Side-chain changes in a minibinder against a Bacillus cereus group kinase domain protein

A site that mixes aromatic, aliphatic and charged side chains poses a twofold problem: a binder must cover nonpolar surface while giving partners to the polar groups it shields from water. The target here, a protein kinase domain-containing protein from the Bacillus cereus group, presented such a site to a 65-residue minibinder. Structures and outcomes were computed rather than measured, each outcome reflecting how a variant's predicted interface was rated.

Target sequence, possibly one domain of the protein: VYTEREVLKILYEILEIVSVFHNKGIIHRDLRIPNILMKENQISIIDFGLAKLKGEGDERATAYEGEQALMREVHFRSDFYALGHFSLFLLYAGYESNEKHEKHEKPWYDELTLENYNREMLMRMLQIKTPYYENVQDLKKDIAFALERMEVPCFKSF

Starting binder sequence: MSRRYGKQYKIVEKLREFVKKNPDKTHLPFEDFLETLSDDELDEVYEMDEDFYEELEKMFEILKK

Co-folded model of the target and the binder:
Amino acid sequence: VYTEREVLKILYEILEIVSVFHNKGIIHRDLRIPNILMKENQISIIDFGLAKLKGEGDERATAYEGEQALMREVHFRSDFYALGHFSLFLLYAGYESNEKHEKHEKPWYDELTLENYNREMLMRMLQIKTPYYENVQDLKKDIAFALERMEVPCFKSF
Amino acid sequence: MSRRYGKQYKIVEKLREFVKKNPDKTHLPFEDFLETLSDDELDEVYEMDEDFYEELEKMFEILKK
Repeated sequence: VYTEREVLKILYEILEIVSVFHNKGIIHRDLRIPNILMKENQISIIDFGLAKLKGEGDERATAYEGEQALMREVHFRSDFYALGHFSLFLLYAGYESNEKHEKHEKPWYDELTLENYNREMLMRMLQIKTPYYENVQDLKKDIAFALERMEVPCFKSF
Repeated sequence: MSRRYGKQYKIVEKLREFVKKNPDKTHLPFEDFLETLSDDELDEVYEMDEDFYEELEKMFEILKK
């Protein structure tokens, strides 16, 4: 079970790894739960079998639909889209639904209690809200700023 | 469906524990793990997200190594 701050720390660590291959022009295009290994406080990214270089074409592009189309786009933002979903996966780890009397499922942004700036960041990663993140540096900058904002000064309650 | 991530996380944790508790991994079928799941968990695996079954199966093979 992860707090909002812990999820941001994990995401930042993942993005440090992502920046290594993004700086080489490589887009992973398959950043799913089984491909992000979290063992013994270490994070590894595996399985570059669907990876492509920035500017490379994709003959299968017209076959993708919905969420898969966003995940498979040959653009750095497809990896941020995938990591938005991974972040939601972690945020929901401790969520307990009281769904017996609700007729409609709420979207995650109404259901999860998040700082507004983290909700907005995730919406931009998931391409729900413009501007989208298009490079790893801008996303890491926003995460670092969010982590500073969430820290309580030592002379006040946290 | 946002609430599915919570159920998915719990199923993934069960998978990790299942593999950990079965030290003879050479003949450990994925179906044996699936048999440990409740009906609600099986609904999540089979019906709600077509990618989740494949993700679990891939995870299972990775964890066995």

In the starting design, binder helix 1 lay against target F89 and Y92 and reached a glutamate-rich loop, while helix 4 crossed target R32 and P34. Each candidate was made from the running best and compared with it.

The first mutation, E55W, replaced a helix 4 glutamate that lay against target R32 and P34 and formed a salt bridge with R32. The candidate scored below the starting design and could not be placed reliably on the target. Lost charge pairing or the bulk of the indole may have been responsible.

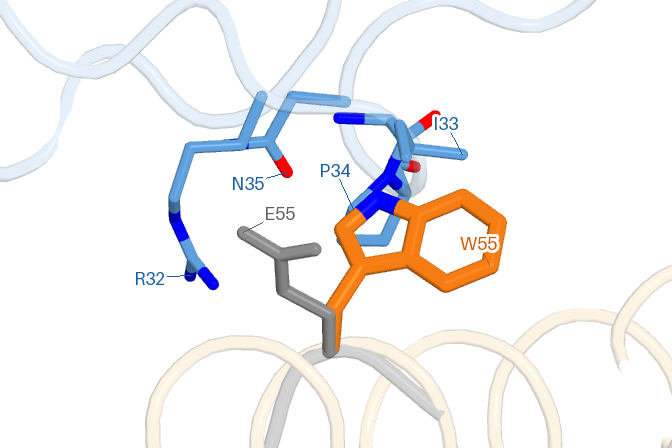
E55W laid onto the earlier design's pose, with the old side chain gray, the new one orange and target R32, I33, P34 and N35 blue. In every panel, a dashed line is a polar contact in that particular model; the description keeps to bonds found in a majority of the models.

M1T changed the binder's N-terminal methionine, which rested against target E105. It scored far above the starting design and became the running best. The threonine made no persistent contact with the target, so its contacts did not explain the gain.

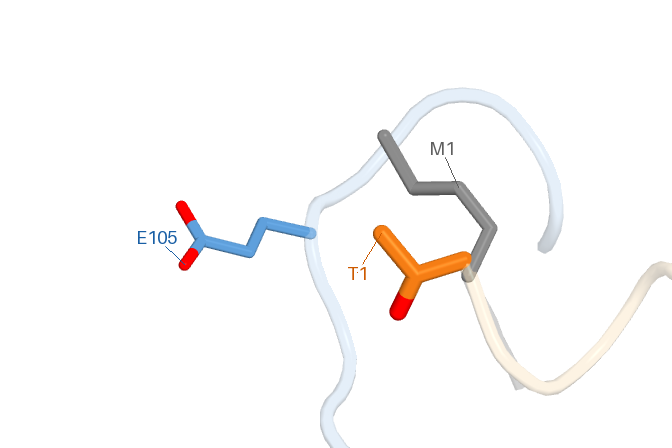
M1T beside target E105.

T1Q then exchanged that free threonine for a longer polar residue. The result scored below the running best. Although the glutamine's backbone hydrogen-bonded to target E105, the added contact brought no net benefit, and the cause of the decline was unclear.

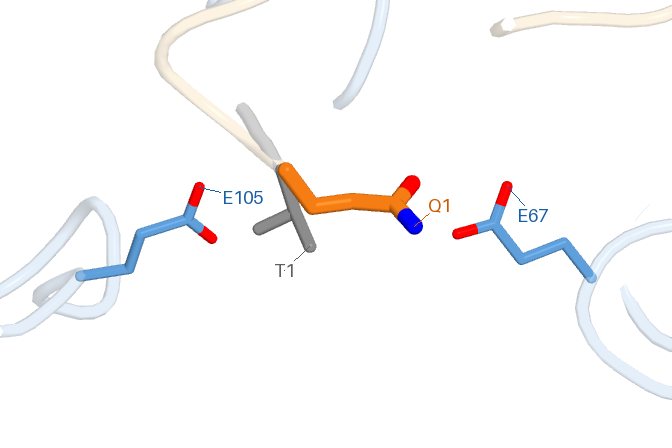
T1Q with target E67 and E105.

S2G, R4K and G6A came together in helix 1, where S2 leaned on target Y92, R4 had no lasting partner and G6 only grazed Y92. Scoring above the running best, the candidate carried all three forward. Binder A6 now sat against target Y92 and Y95, G2 skimmed Y92 and E105, and K4 stayed free. The alanine methyl plausibly filled a small gap beside the rings, though its effect was not isolated.

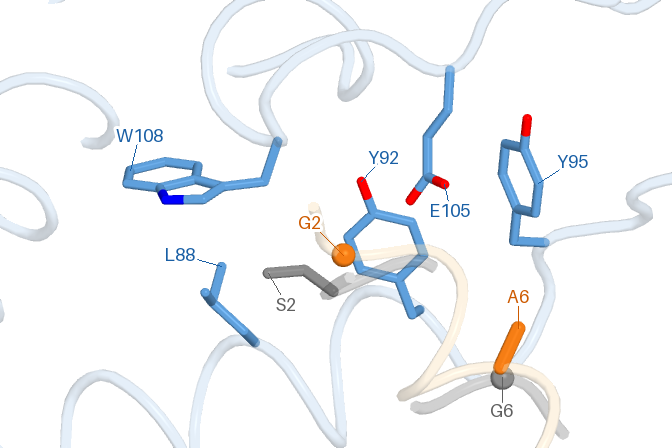
S2G and G6A with target Y92, Y95, E105 and W108.

Y5V shortened a helix 1 tyrosine that hydrogen-bonded to target H85 and nestled among L88, F89 and Y92. This single change scored far below the running best. Valine retained target F89 and Y92 but reached neither H85 nor L88, and binder R3 lost its hold on target Y95 and its packing against E111. The tyrosine probably both filled this patch and steadied the start of the helix.

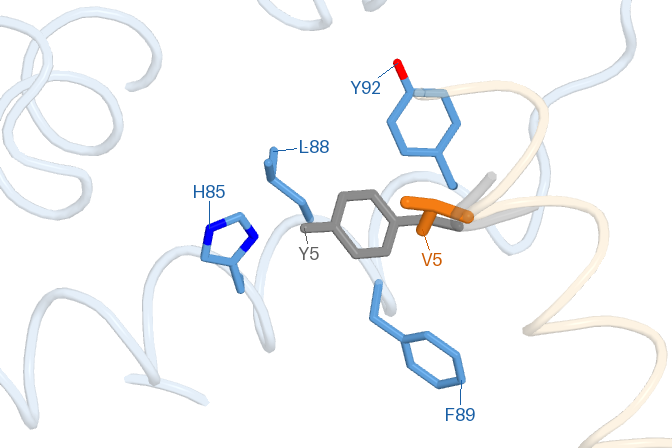
Y5V with target H85, L88, F89 and Y92.

The next candidate combined R3F, K4E and Y9K. Binder R3 had formed a salt bridge with target E111 and hydrogen bonds with Y95, E105 and the E102 backbone; binder K4 was free, and Y9 covered target Y2, F89 and A93. It scored far below the running best, with no dependable binding arrangement. Removing positive charge near an acidic loop and putting a charge on nonpolar surface were both plausible causes.

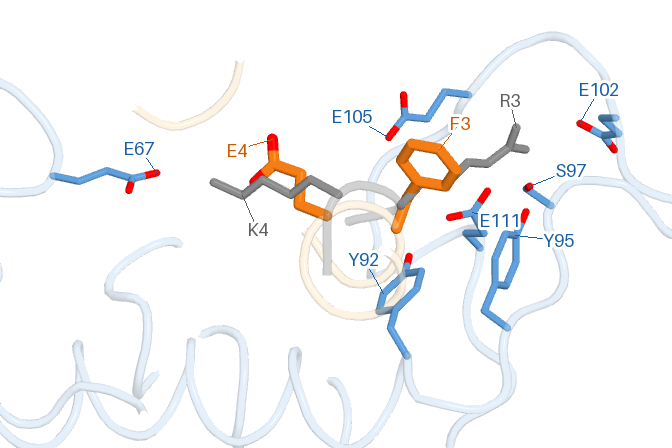
R3F and K4E laid onto the earlier design's pose, with target Y95, E102, E105 and E111.

K10L, D51E and I62F altered a helix 1 lysine paired with target E96, a helix 4 aspartate brushing target R32 and a helix 4 isoleucine against target L37. Together they scored far below the running best. Each new residue kept the same neighbour, but leucine could not form the salt bridge. That loss or a poor fit of the rigid phenyl ring may have contributed.

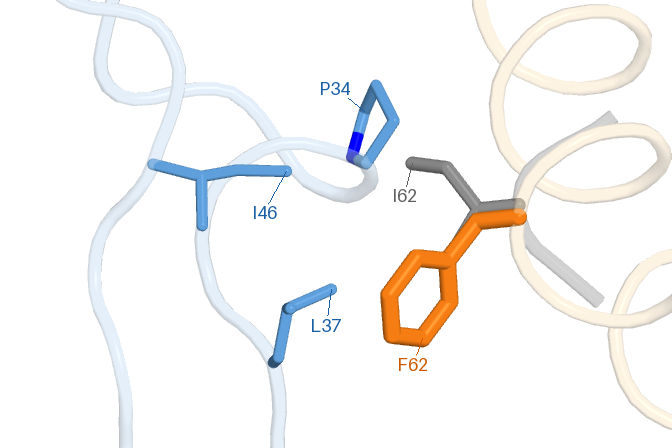
I62F with target P34, L37 and I46.

K4V, K10R and M59F changed the binder's free K4, its lysine bridging to target E96 and a helix 4 methionine spanning target I33 and P34. The combination scored below the running best. Binder V4 stayed free, R10 only grazed target Y95, and F59 met P34 alone, while binder T1 gained a hydrogen bond to target E105. A bulky ring may have suited this spot less well than a flexible chain.

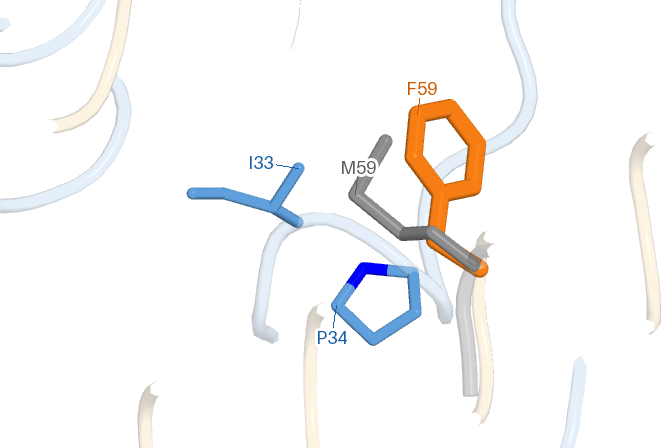
M59F with target I33 and P34.

In helix 1, R3Y, Y9F and K10I replaced the arginine tied to the target's acidic loop, the tyrosine over target Y2, F89 and A93, and the lysine paired with target E96. This candidate scored far below the running best. Binder F9 preserved the ring's contacts, but Y3 merely rested on target S97 and E105, I10 lacked a partner, and binder A6 lost target Y95. Loss of the arginine's polar network seemed the likeliest cause.

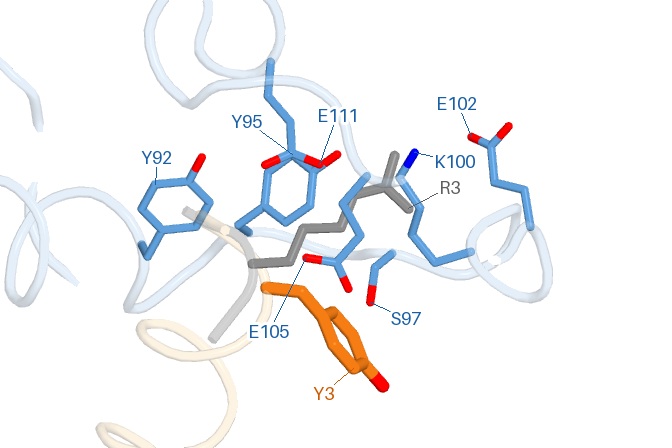
R3Y with target Y95, S97, E105 and E111.

R3K, Y5M and Q8R involved the same arginine, the tyrosine bonded to target H85 and a helix 1 glutamine at the edge of target F89. They scored far below the running best. Binder K3 touched only target S97, M5 kept the nonpolar contacts without the H85 bond, and R8 remained marginal. Binder A6 lost target Y92, although the G2 backbone gained a bond to target E111. Preserving charge and hydrophobicity was apparently insufficient without the original hydrogen bonds.

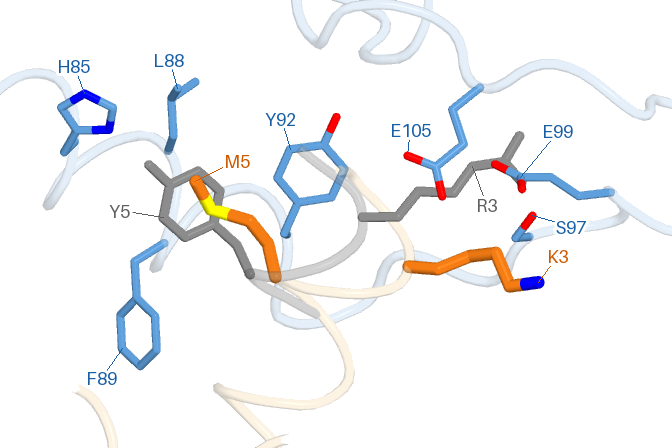
R3K and Y5M with target H85, L88, F89, Y92 and S97.

K58M removed the charge from a helix 4 lysine that lay along target P34, hydrogen-bonded to N35 and formed a salt bridge with D47. It scored below the running best. Methionine kept only the P34 contact, and a new bridge from binder E54 to target R32 did not compensate. Because the two side chains are similar in length, the comparison suggested that the ammonium group mattered.

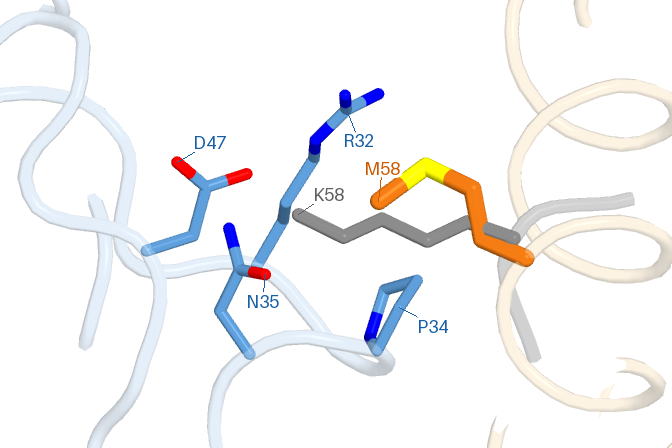
K58M with target R32, P34, N35 and D47.

E55K, K58L and M59D changed the helix 4 residues that engaged target R32, D47 and I33, respectively, and together surrounded P34. The variant scored far below the running best, and its position on the target was uncertain. A lysine facing target R32, no partner for D47 and a carboxylate beside nonpolar residues could each have been unfavorable.

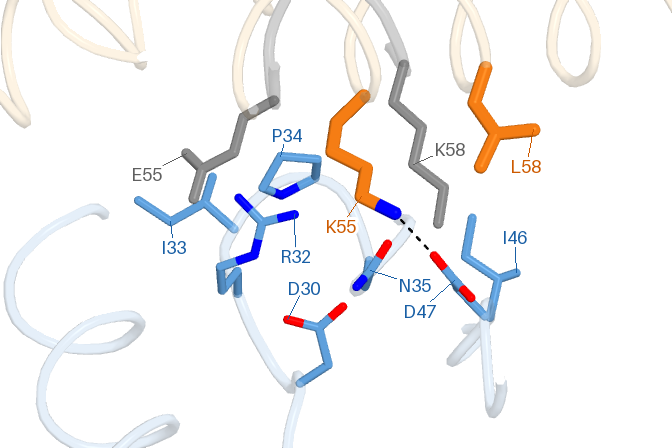
E55K and K58L with target R32, P34, N35 and D47.

T1F, Y9H and M59S replaced the terminal threonine, now lightly touching target E105 and K106, the tyrosine over target Y2, F89 and A93, and the methionine on target I33 and P34. The set scored below the running best. Binder F1 lay along target E105, K106 and P107, but H9 lost target Y2 and S59 scarcely reached its neighbours. Thinner packing on both helices probably outweighed any gain at the terminus.

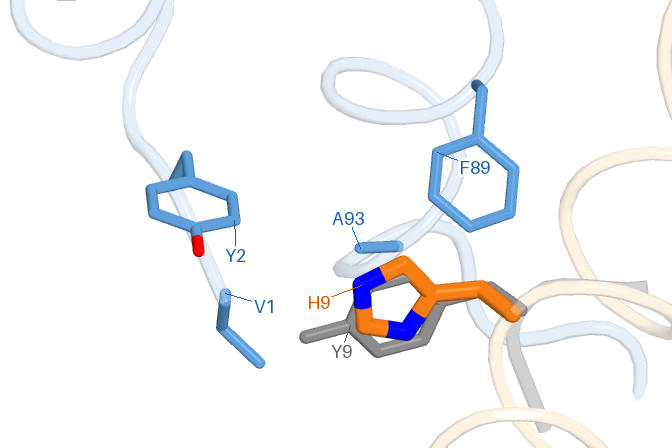
Y9H with target V1, Y2, F89 and A93.

A6I, D51R and E55L altered the alanine against target Y92 and Y95, the aspartate near target R32 and the glutamate paired with it. This candidate scored far below the running best and yielded no trustworthy placement. Isoleucine may have crowded the tyrosines, while the surface facing target R32 lost two acids and gained a potentially repulsive charge.

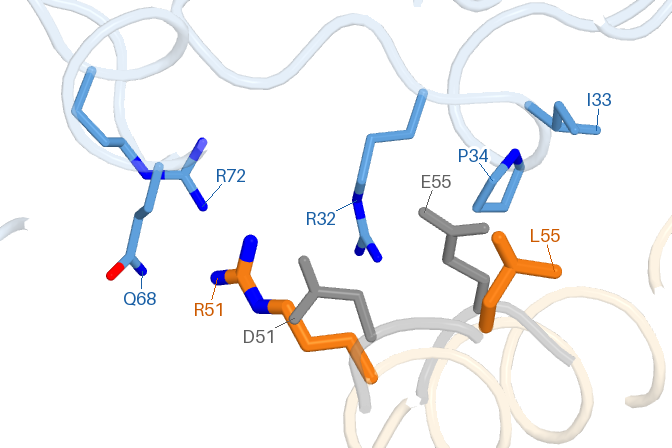
E55L and D51R with target R32, P34, Q68 and R72.

K58R kept the positive charge of the lysine that contacted target P34, N35 and D47. The arginine variant scored below the running best. It bridged to both target D30 and D47 and still lay on P34, but lost the N35 hydrogen bond and sat close to the like-charged R32. The broad guanidinium group perhaps fitted this polar cluster less well, despite the extra salt bridge.

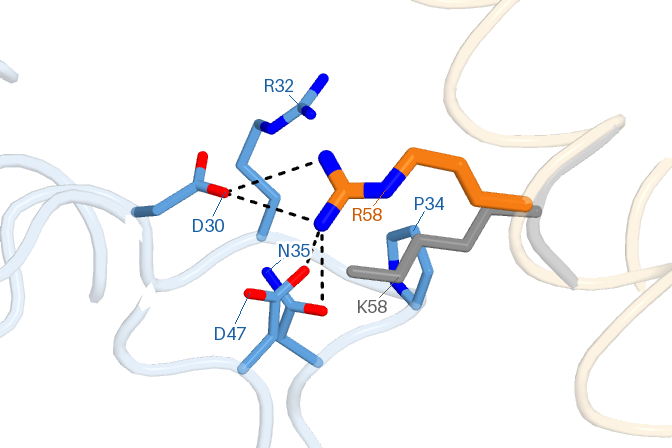
K58R with target D30, R32, N35 and D47.

K10R, M48I and M59L changed the lysine paired with target E96, a helix 3 methionine with no regular target contact and the methionine on target I33 and P34. The candidate scored above the running best and replaced it. Binder R10 and I48 made no lasting contacts, L59 rested on target P34, and binder E54 gained a salt bridge to target R32. Leucine's fit or the new bridge may have helped, but no single mutation could be credited. The E96 pairing was evidently dispensable here.

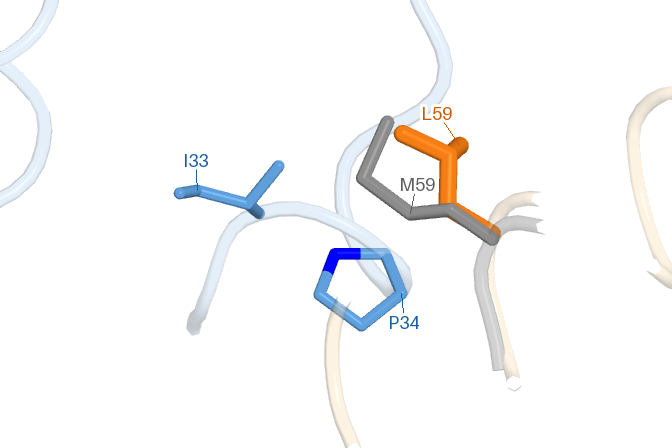
M59L with target I33 and P34.

R3K, K58T and I62L replaced the arginine bound to the target's acidic loop, the lysine bonded to target N35 and D47, and the isoleucine now against target P34 and L37. The result scored far below the running best. Binder K3 kept the bridge to target E111 without arginine's hydrogen bonds, T58 retained only target P34, and L62 traded target L37 for I46. Binder A6 also lost target Y95. Missing polar contacts on both helices offered a likely explanation.

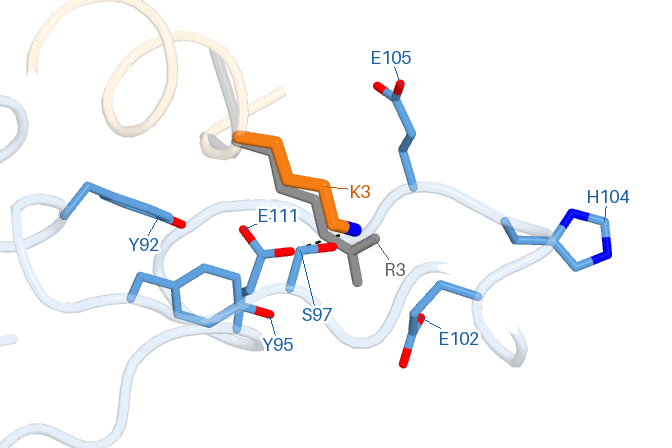
R3K with target Y95, E102, E105 and E111.

Within helix 4, E54Q, K58T and L59V changed the glutamate paired with target R32, the lysine serving target N35 and D47, and the leucine on target P34. These scored far below the running best. Binder Q54 disengaged, while T58 and V59 touched only target P34. Since that packing persisted, the lost salt bridges were the more apparent cost.

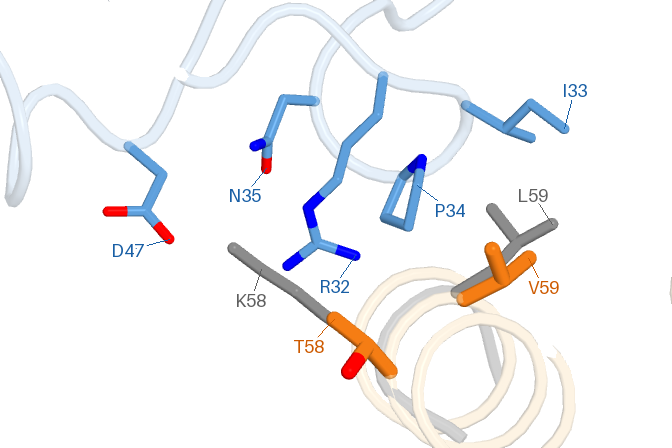
K58T and L59V with target R32, P34, N35 and D47.

A6M, Y9F and V12Y altered the helix 1 face where alanine met target Y92 and Y95, tyrosine covered target Y2, F89 and A93, and valine touched target F89. The candidate scored far below the running best. Binder M6 lost target Y92, F9 kept the same partners and Y12 added target I33, while binder I62 lost target P34. The larger residues at positions 6 and 12 may have shifted how the helices sat.

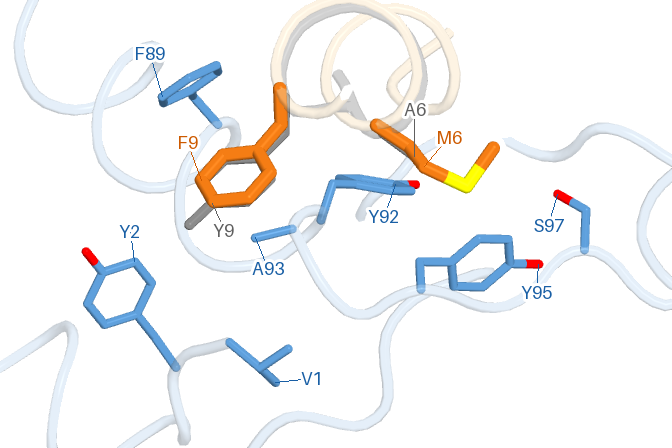
Y9F and A6M with target Y2, F89, Y92, A93 and Y95.

The best design overall was the candidate that introduced K10R, M48I and M59L, having inherited M1T, S2G, R4K and G6A. It scored far above the starting design, and its interface was predicted with confidence.

Final binder sequence: TGRKYAKQYRIVEKLREFVKKNPDKTHLPFEDFLETLSDDELDEVYEIDEDFYEELEKLFEILKK

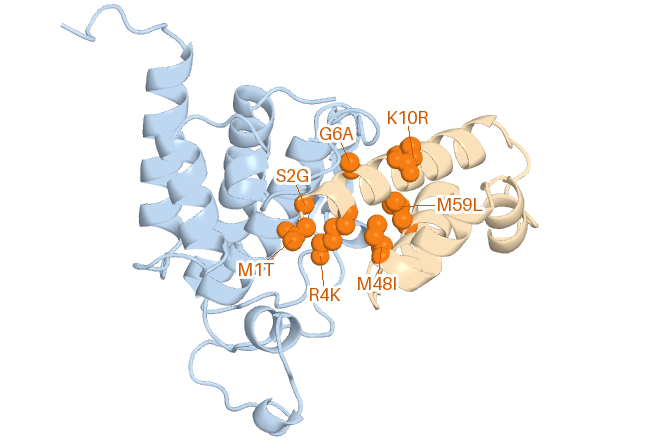
The whole final complex, with the target pale blue, the binder pale orange and side chains that differ from the start as orange spheres.

The predictions favored a snug nonpolar face flanked by specific charged contacts. On binder helix 1, this meant arginine at position 3 for target Y95 and the acidic loop, tyrosine at 5 for target H85 and the adjoining aromatic patch, and a large aromatic ring at 9 for target Y2, F89 and A93, alongside a small alanine at 6 and valine at 12. On helix 4, they favored glutamates at 54 and 55 facing target R32, lysine at 58 for target N35 and D47, and medium aliphatic residues at 59 and 62 over target P34 and L37. Threonine was preferred at binder position 1, for reasons the contacts did not reveal.

Single mutations supported the preferences at binder positions 1, 5, 55 and 58, whereas the rest were inferred from combined changes. For predicted binding, the changes to avoid were stripping the acids that faced target R32, shortening binder Y5, adding bulk at compact packing positions, and treating lysine and arginine as interchangeable at positions 3 and 58.